# Mutating a nanobody against Rpo4

The starting design is a 124-residue nanobody aimed at Rpo4, an RNA polymerase subunit from Staphylothermus marinus. All structures and binding outcomes here are predictions, with no affinity measurements behind them.

Target: MSRKPEFRVIETRLLSNPEALKLLSKAHSRIMEKEASAPFMIVKTLDYLKKFSKIDPDKAEEIRNILENYGLREESIVMLMNICPRNVDEARILLEYEERFIETKVVEEIVDKLKQYCRET

Starting nanobody: QVQLVESGGGLVQAGGSLRLSCAASERASLIDDMGWFRQAPGKEREFVAAISLTWGSTDYADSVKGRFTISRDNNKNTISLQMNSLKPEDTAVYYCAASYDVTRPTDPEDANHWGQGTQVTVSS

The predicted pose of the binder on its target:
């Protein structure tokens, strides 16, 4: 009788849609190496994530690190990455979790950084 | 099963150009990424270029940057590799690869499907 390895939660992390897409896509690829098809819910979830993710999954960690350098909360970062606000007004709505004033120039910088990663349309 | 069909290989003099194409036969909506690898005699298969079918993002091996351009065809599961300024070192069998993973396959072990390969020979 073999002992199951203990797994330990070191921390949990909120994932944006493109980050979740990257992880689920890898799991799907591993399933497809071994099986003729993947479970329907995995395929459906991937379809949703591909449709609604606005950031290339391969670039998601890069922009997440940039946003973290502004001292933003994880919740704010995830919402910014999911929504890709087009302007300061939209971004401020998503930044309400910060419960502090963020200078308009800084919010403009955040929007400008996101525009480099968010796909148009 | 998905079948990948390469075309466009051949013999060309150094400095010349070739355009490779690869088409996926079916069920292309499940394939997220496609790319090109190459293998010279006695060497391991190495990454050349990859493109995301969903995002259009590209990756290139350093040895081909600025000389090779990977592209995808709208509304088809077809990719192309435009190879310019060819060198004898580019001589190899070129393989099309496809992956179900949205992470572009830069390592051969990341590819789920392979083509049969097309020979590119660059003479000096």
């Amino acid at each position: 009788m073999s002992r199951k390895p203990e797994f330990r939660v070191i921390e949990t992390r909120l994932l944006s849609n493109p980050e979740a897409l990257k992880l689920l896509s890898k799991a799907h690829s591993r399933i497809m190496e071994k099986e003729a098809s993947a479970p329907f819910m995995i395929v459906k979830t991937l379809d949703y994530l591909k449709k609604f993710s606005k950031i290339d999954p391969d670039k998601a960690e890069e922009i997440r690190n940039i946003l973290e350098n502004y001292g933003l909360r994880e919740e704010s970062i995830v919402m910014l990455m999911n929504i890709c606000p087009r302007n300061v007004d939209e971004a401020r709505i998503l930044l309400e979790y910060e419960e502090r004033f963020i200078e308009t120039k800084v919010v403009e910088e955040i929007v400008d950084k996101l525009k480099q990663y968010c796909r148009e349309t | 099963q998905v079948q990948l069909v390469e075309s466009g290989g051949g013999l060309v003099q150094a400095g010349g150009s070739l355009r490779l194409s690869c088409a996926a036969s079916e069920r292309a909506s499940l394939i997220d990424d496609m790319g090109w690898f190459r293998q010279a005699p006695g060497k391991e298969r190495e990454f050349v270029a990859a493109i995301s079918l969903t995002w259009g993002s590209t990756d290139y091996a350093d040895s081909v940057k600025g000389r090779f351009t990977i592209s995808r065809d709208n509304n088809k599961n077809t990719i192309s590799l435009q190879m310019n300024s060819l060198k004898p070192e580019d001589t190899a069998v070129y393989y099309c690869a496809a992956s179900y993973d949205v992470t572009r396959p830069t390592d051969p072990e990341d590819a789920n499907h392979w083509g049969q390969g097309t020979q590119v020979t660059v003479s000096s």

Numbering is sequential along each chain, without an antibody scheme.

The nanobody's CDR3 lies along a target helix: Tyr100 packs on the target's His28, Ser29 and Met32, Asp101 pairs with its Lys26, and Val102 touches its Leu21, Ser25 and Pro57. Further along CDR3, Arg104 forms salt bridges with target Asp56 and Asp58. In CDR2, Trp55 rests mainly on a target loop, while Asp32 in CDR1 pairs with target Lys50.

Each step mutates the nanobody and is compared with the reference, the best design so far.

## Step 1: S29W

If we introduce S29W, we expect steady binding. The nanobody's Ser29, in CDR1, has no lasting target contact, and tryptophan only grazes target Lys50. Elsewhere, the nanobody's Thr54 gains a backbone hydrogen bond to target Arg119, while its Thr103 stops packing on target Asp58. The big ring apparently finds little to cover, and the reference stays.

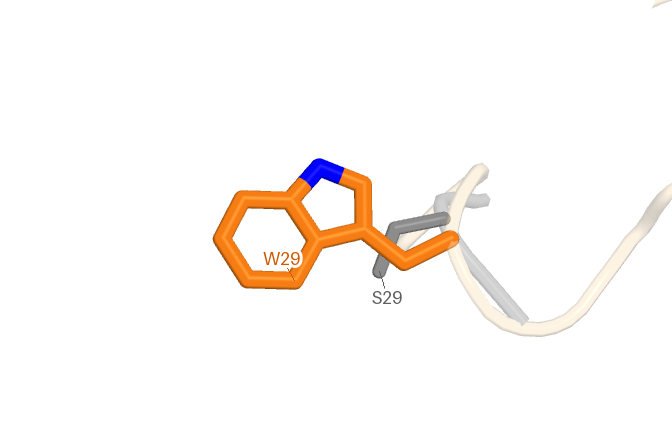
S29W, with the old side chain gray and the new one orange; target residues, blue in these close-ups, are too distant to appear. Each close-up shows one of several predicted models, with close polar atoms joined by dashes; a bond that most other predictions lack is treated as absent in the text.

## Step 2: S29N

For the S29N variant, binding probably persists unchanged. Asparagine also just brushes target Lys50. With polar and aromatic replacements both neutral, this side chain seems peripheral, and serine remains.

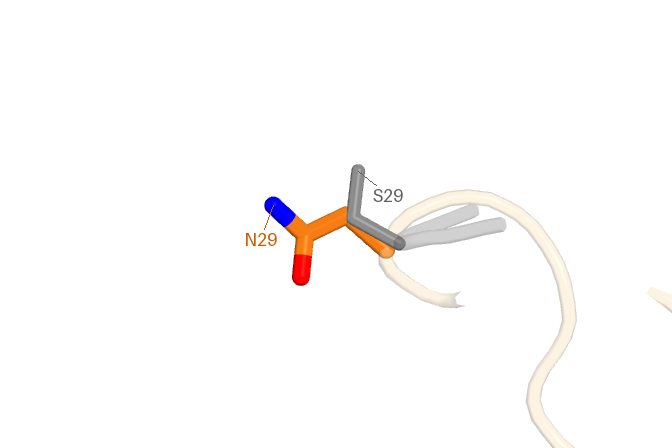
S29N, with no target residue near enough to draw.

## Step 3: D101E

Model output for D101E: unaltered binding. Aspartate hydrogen-bonds to target Ser25 and forms a salt bridge with target Lys26. The longer glutamate loses both links but packs on the target's Lys26 and Ser29. That packing may compensate, or the polar links may be worth little. We keep aspartate.

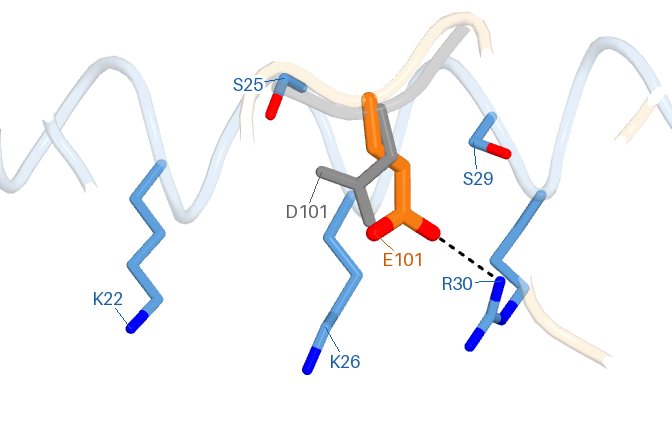
D101E beside target Lys22, Ser25, Lys26, Ser29 and Arg30.

## Step 4: W55F

Re: W55F, this binder is predicted to hold the target more tightly. Tryptophan packs on target Leu21, Ile55, Asp56, Pro57 and Arg119. Phenylalanine keeps them all and adds target Ser53, while the nanobody's Thr54 gains a backbone hydrogen bond to Arg119. The smaller ring plausibly settles better into this partly hydrophobic site. W55F becomes the reference.

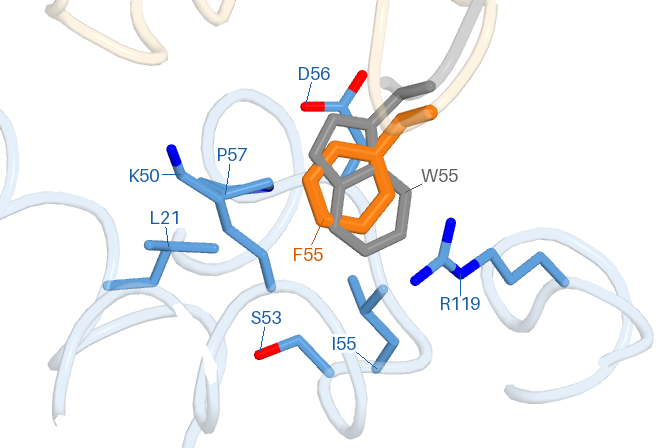
W55F among target Leu21, Lys50, Ser53, Ile55, Asp56, Pro57 and Arg119.

## Step 5: T54E

If we introduce T54E, predicted binding holds steady. In CDR2, Thr54 packs on target Lys50 and bonds through its backbone to target Arg119. Glutamate keeps that bond and trades the Lys50 contact for packing and a salt bridge with Arg119. Surface ion pairs often barely repay the cost of shedding water, which may apply here. Threonine stays.

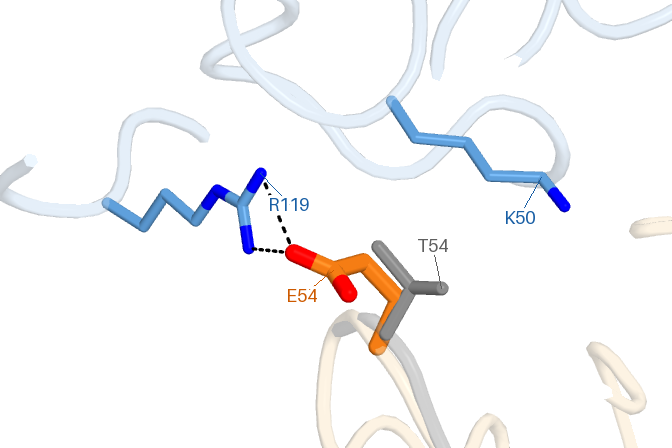
T54E with target Lys50 and Arg119.

## Step 6: D101H

For the D101H variant, binding probably deteriorates. Histidine gives up the packing and salt bridge with target Lys26, instead touching the target's Ser25 and hydrogen-bonding to its His28. The nanobody's Val102 also loses its backbone hydrogen bond to Ser25, and its Tyr100 leaves target Ser29. Glutamate lost the salt bridge harmlessly, so this wider disturbance of CDR3 is the likelier cause. The mutation is dropped.

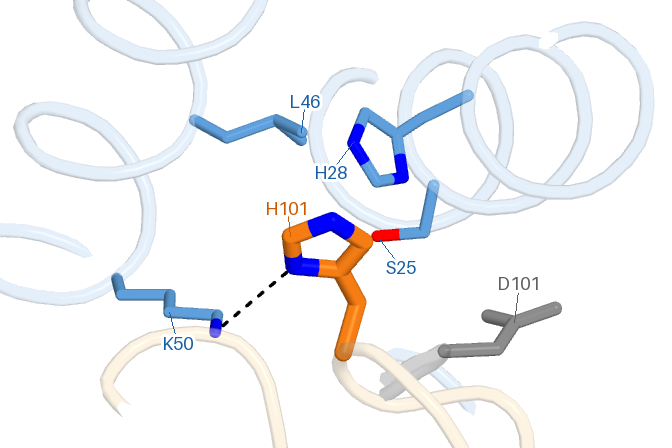
D101H with target Ser25, His28, Leu46 and Lys50, the old binder laid onto the new pose.

## Step 7: N112W

Model output for N112W: no real change in binding. Asn112, late in CDR3, hydrogen-bonds to target Ser29, whereas tryptophan makes no stable contact. The nanobody's Thr103 picks up packing on target Lys22. The hydrogen bond looks dispensable here, but the reference stands.

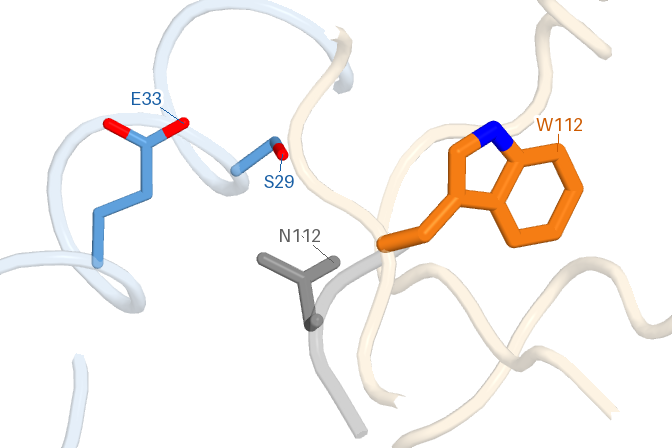
N112W near target Ser29 and Glu33.

## Step 8: Y100F

Re: Y100F, this binder is expected to bind much like the reference. Tyrosine packs on target His28, Ser29 and Met32, while phenylalanine only skims target Ser25, His28 and Ser29. The nanobody also loses the Asp101 salt bridge and Asn112 hydrogen bond, though its Asp59 is no longer close to the like-charged target Asp58. The contacts don't fully explain the tie, but the hydroxyl seems optional. Tyrosine is retained.

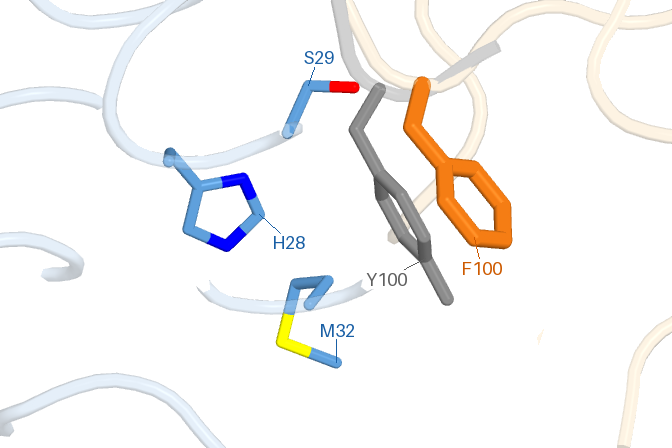
Y100F against target His28, Ser29 and Met32.

## Step 9: F55L

If we introduce F55L, the prediction is looser binding. Phe55 spans the site from target Leu21 to Arg119, but with leucine the complex cannot be placed reliably, so there are no new contacts to compare. Leucine is hydrophobic too, which suggests that a ring's size or flatness matters. Phenylalanine stays.

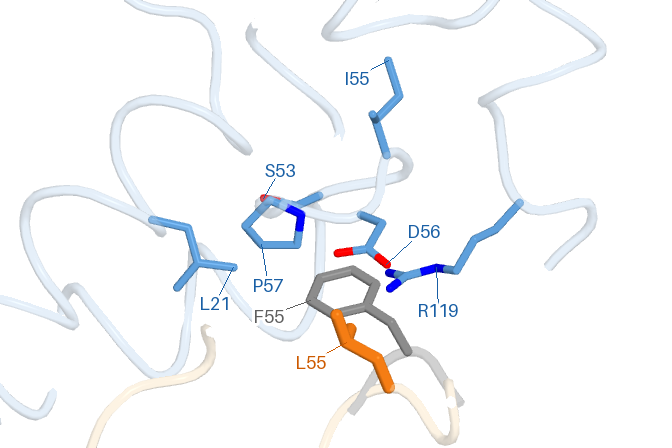
F55L with target Leu21, Ser53, Ile55, Asp56, Pro57 and Arg119.

## Step 10: F55P

For the F55P variant, binding probably deteriorates sharply. Again the binding pose is uncertain. Proline removes the ring that covers the target loop and also restricts the backbone, possibly distorting CDR2. We discard it.

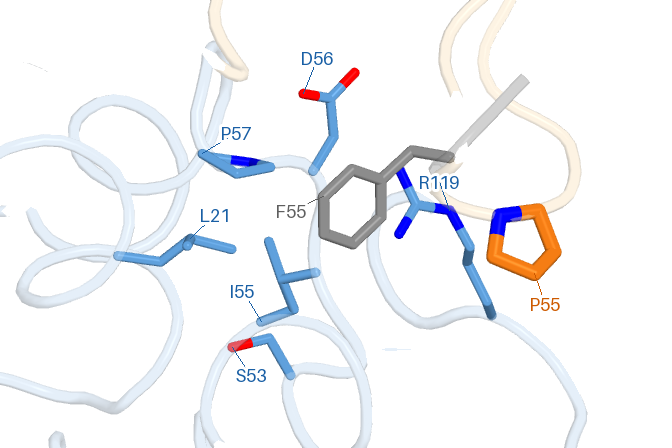
F55P with target Leu21, Ser53, Ile55, Asp56, Pro57 and Arg119.

## Step 11: D32M

Model output for D32M: greatly improved binding. Aspartate packs on target Lys50 and forms a salt bridge with it, and methionine keeps only the packing. Around it, the nanobody's Ser29 gains a backbone hydrogen bond to Lys50, its Leu30 packs on target Leu46, and its Asn112 bonds to the backbone of target Ser29. Its Asp59 is no longer close to target Asp58, though its Arg104 loses packing there.

Lysine has a long hydrocarbon stem, and a flexible nonpolar neighbor may suit it better than a partly buried charge, letting CDR1 seat more closely. The reference is now W55F+D32M.

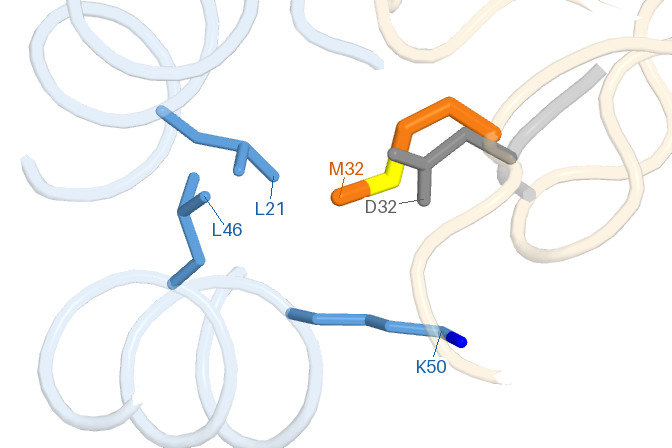
D32M with target Leu21, Leu46 and Lys50.

## Step 12: Y100L

Re: Y100L, this binder is predicted to bind far more loosely. Leucine still touches the target's His28 and Met32 but misses its Ser29. The losses spread: the nanobody's Leu30 leaves target Leu46, and its Val102 stops packing on target Leu21 and Ser25. Since phenylalanine was tolerated in the earlier reference, an aromatic ring may be what braces both loops. We keep tyrosine.

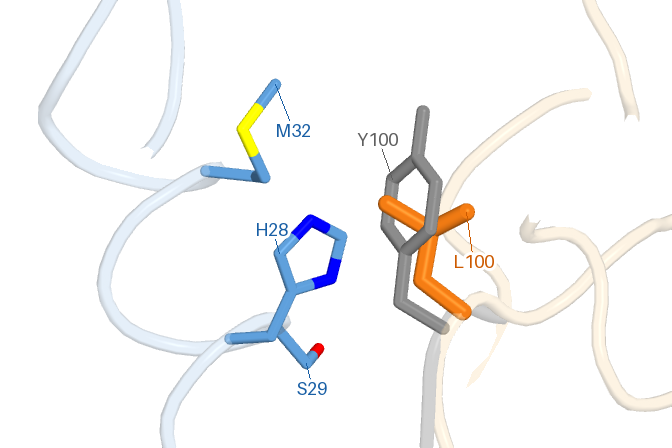
Y100L against target His28, Ser29 and Met32.

## Step 13: S52N

If we introduce S52N, we expect tighter binding. Neither serine nor asparagine at this CDR2 position makes lasting contact with the target, so the contacts offer no explanation. Support for the loop's shape is possible, but only a guess. S52N joins the reference.

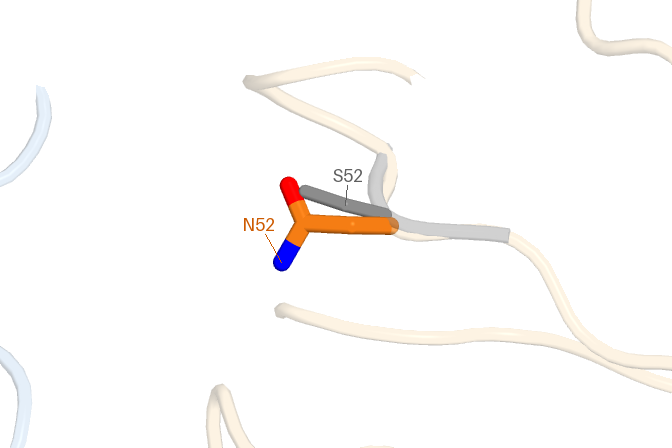
S52N, with no target residue close enough to show.

## Step 14: T54I

For the T54I variant, binding probably stays level. Thr54 now only grazes target Lys50 and Arg119. Isoleucine packs on the former and makes a backbone hydrogen bond to the latter, but the nanobody's Val102 loses target Lys22. Neither charge nor added hydrophobicity seems to pay at this position, so threonine remains.

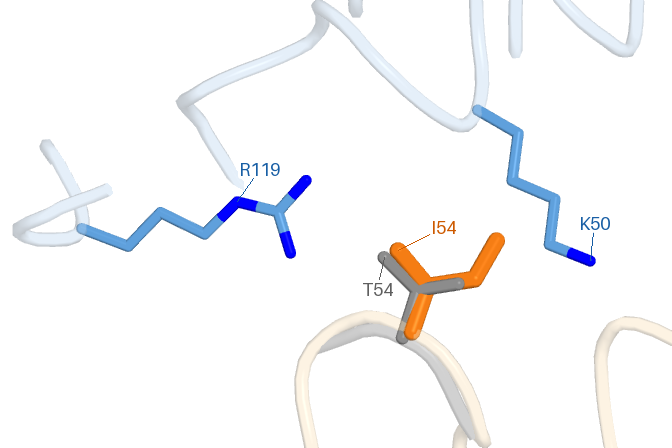
T54I with target Lys50 and Arg119.

## Step 15: T106K

Model output for T106K: essentially the same binding. This CDR3 position has no stable target contact as threonine or lysine, so the added charge presumably sits in solvent. The reference is unchanged.

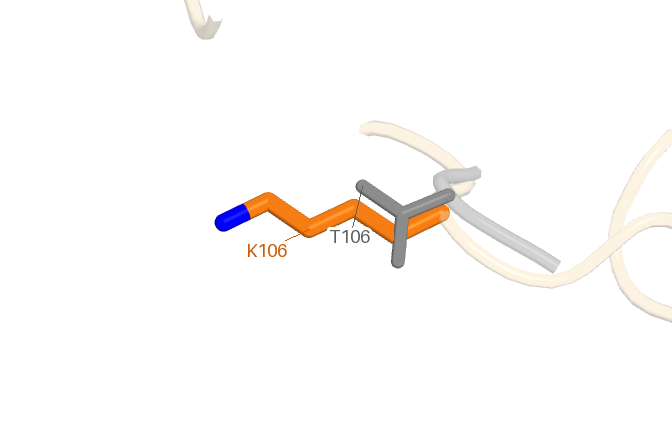
T106K, with no target residue within drawing range.

## Step 16: R104K

Re: R104K, this binder should bind about as well as the reference, by prediction. Both side chains form a salt bridge with target Asp58, suggesting that either positive group serves. Arginine stays.

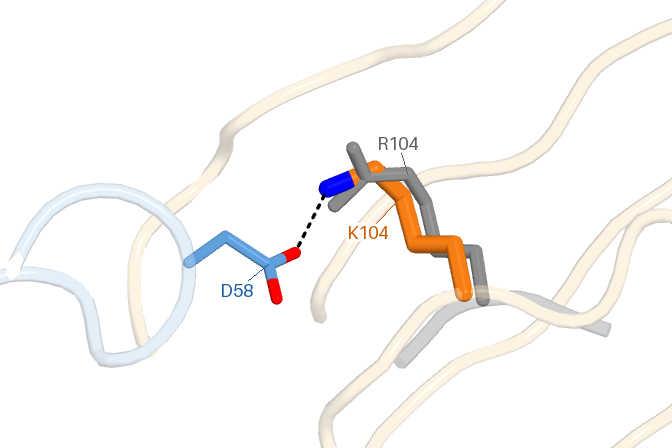
R104K with target Asp58.

## Step 17: L30W

If we introduce L30W, we expect much looser binding. In CDR1, Leu30 nestles among target His28, Val43, Leu46 and Asp47. Tryptophan reaches only His28 and Val43, and the nanobody's Asn112 loses its hydrogen bonds to target Ser29. The ring is probably too bulky for this hollow between helices, so leucine is kept.

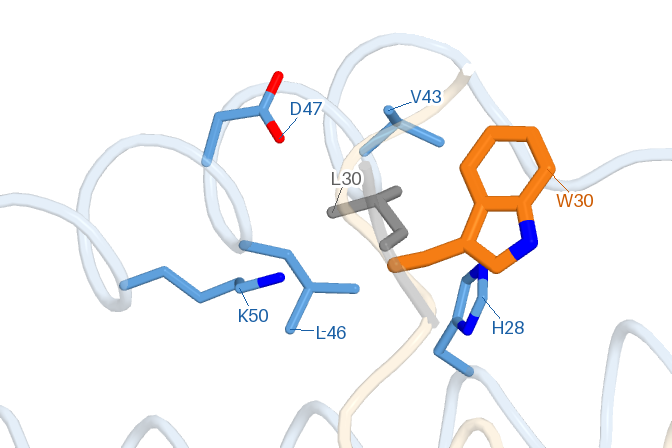
L30W among target His28, Val43, Leu46, Asp47 and Lys50.

## The resulting design

The best design is D32M+S52N+W55F. It is predicted to bind far better than the start, with a confidently modelled interface.

Final nanobody: QVQLVESGGGLVQAGGSLRLSCAASERASLIMDMGWFRQAPGKEREFVAAINLTFGSTDYADSVKGRFTISRDNNKNTISLQMNSLKPEDTAVYYCAASYDVTRPTDPEDANHWGQGTQVTVSS

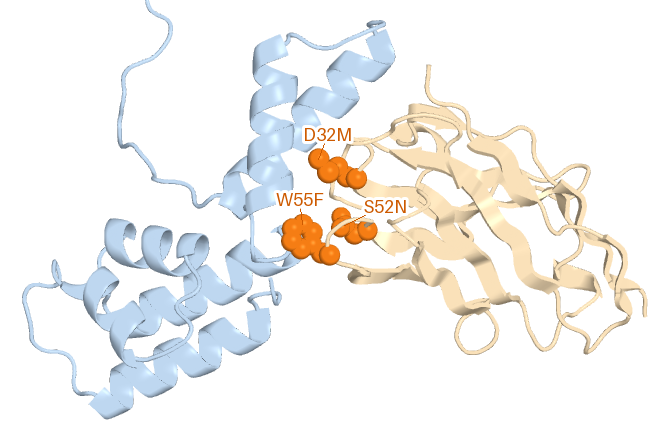
The final complex, with the target pale blue, the nanobody pale orange and the mutated side chains as orange spheres.

## What this target wants

The predictions favor well-fitted nonpolar side chains at four nanobody positions. Phenylalanine at 55 covers target Leu21 and the Ile55–Pro57 stretch, and an aromatic ring at 100 lies against the target's His28 helix. Leucine at 30 fits beside target Val43 and Leu46, and methionine at 32 lies on target Lys50. Asparagine is favored at 52, for unclear reasons.

Around this core, the modelled nanobody keeps Val102 against target Ser25, accepts either acid at 101, and takes arginine or lysine at 104 opposite target Asp58. Its positions 29, 54, 106 and 112 tolerate the replacements tried, without benefit.

The predictions argue against leucine or proline at 55, leucine at 100, tryptophan at 30 and histidine at 101. They also give little reason to chase salt bridges: adding one at 54 is neutral, and the largest predicted gain comes with giving one up at 32.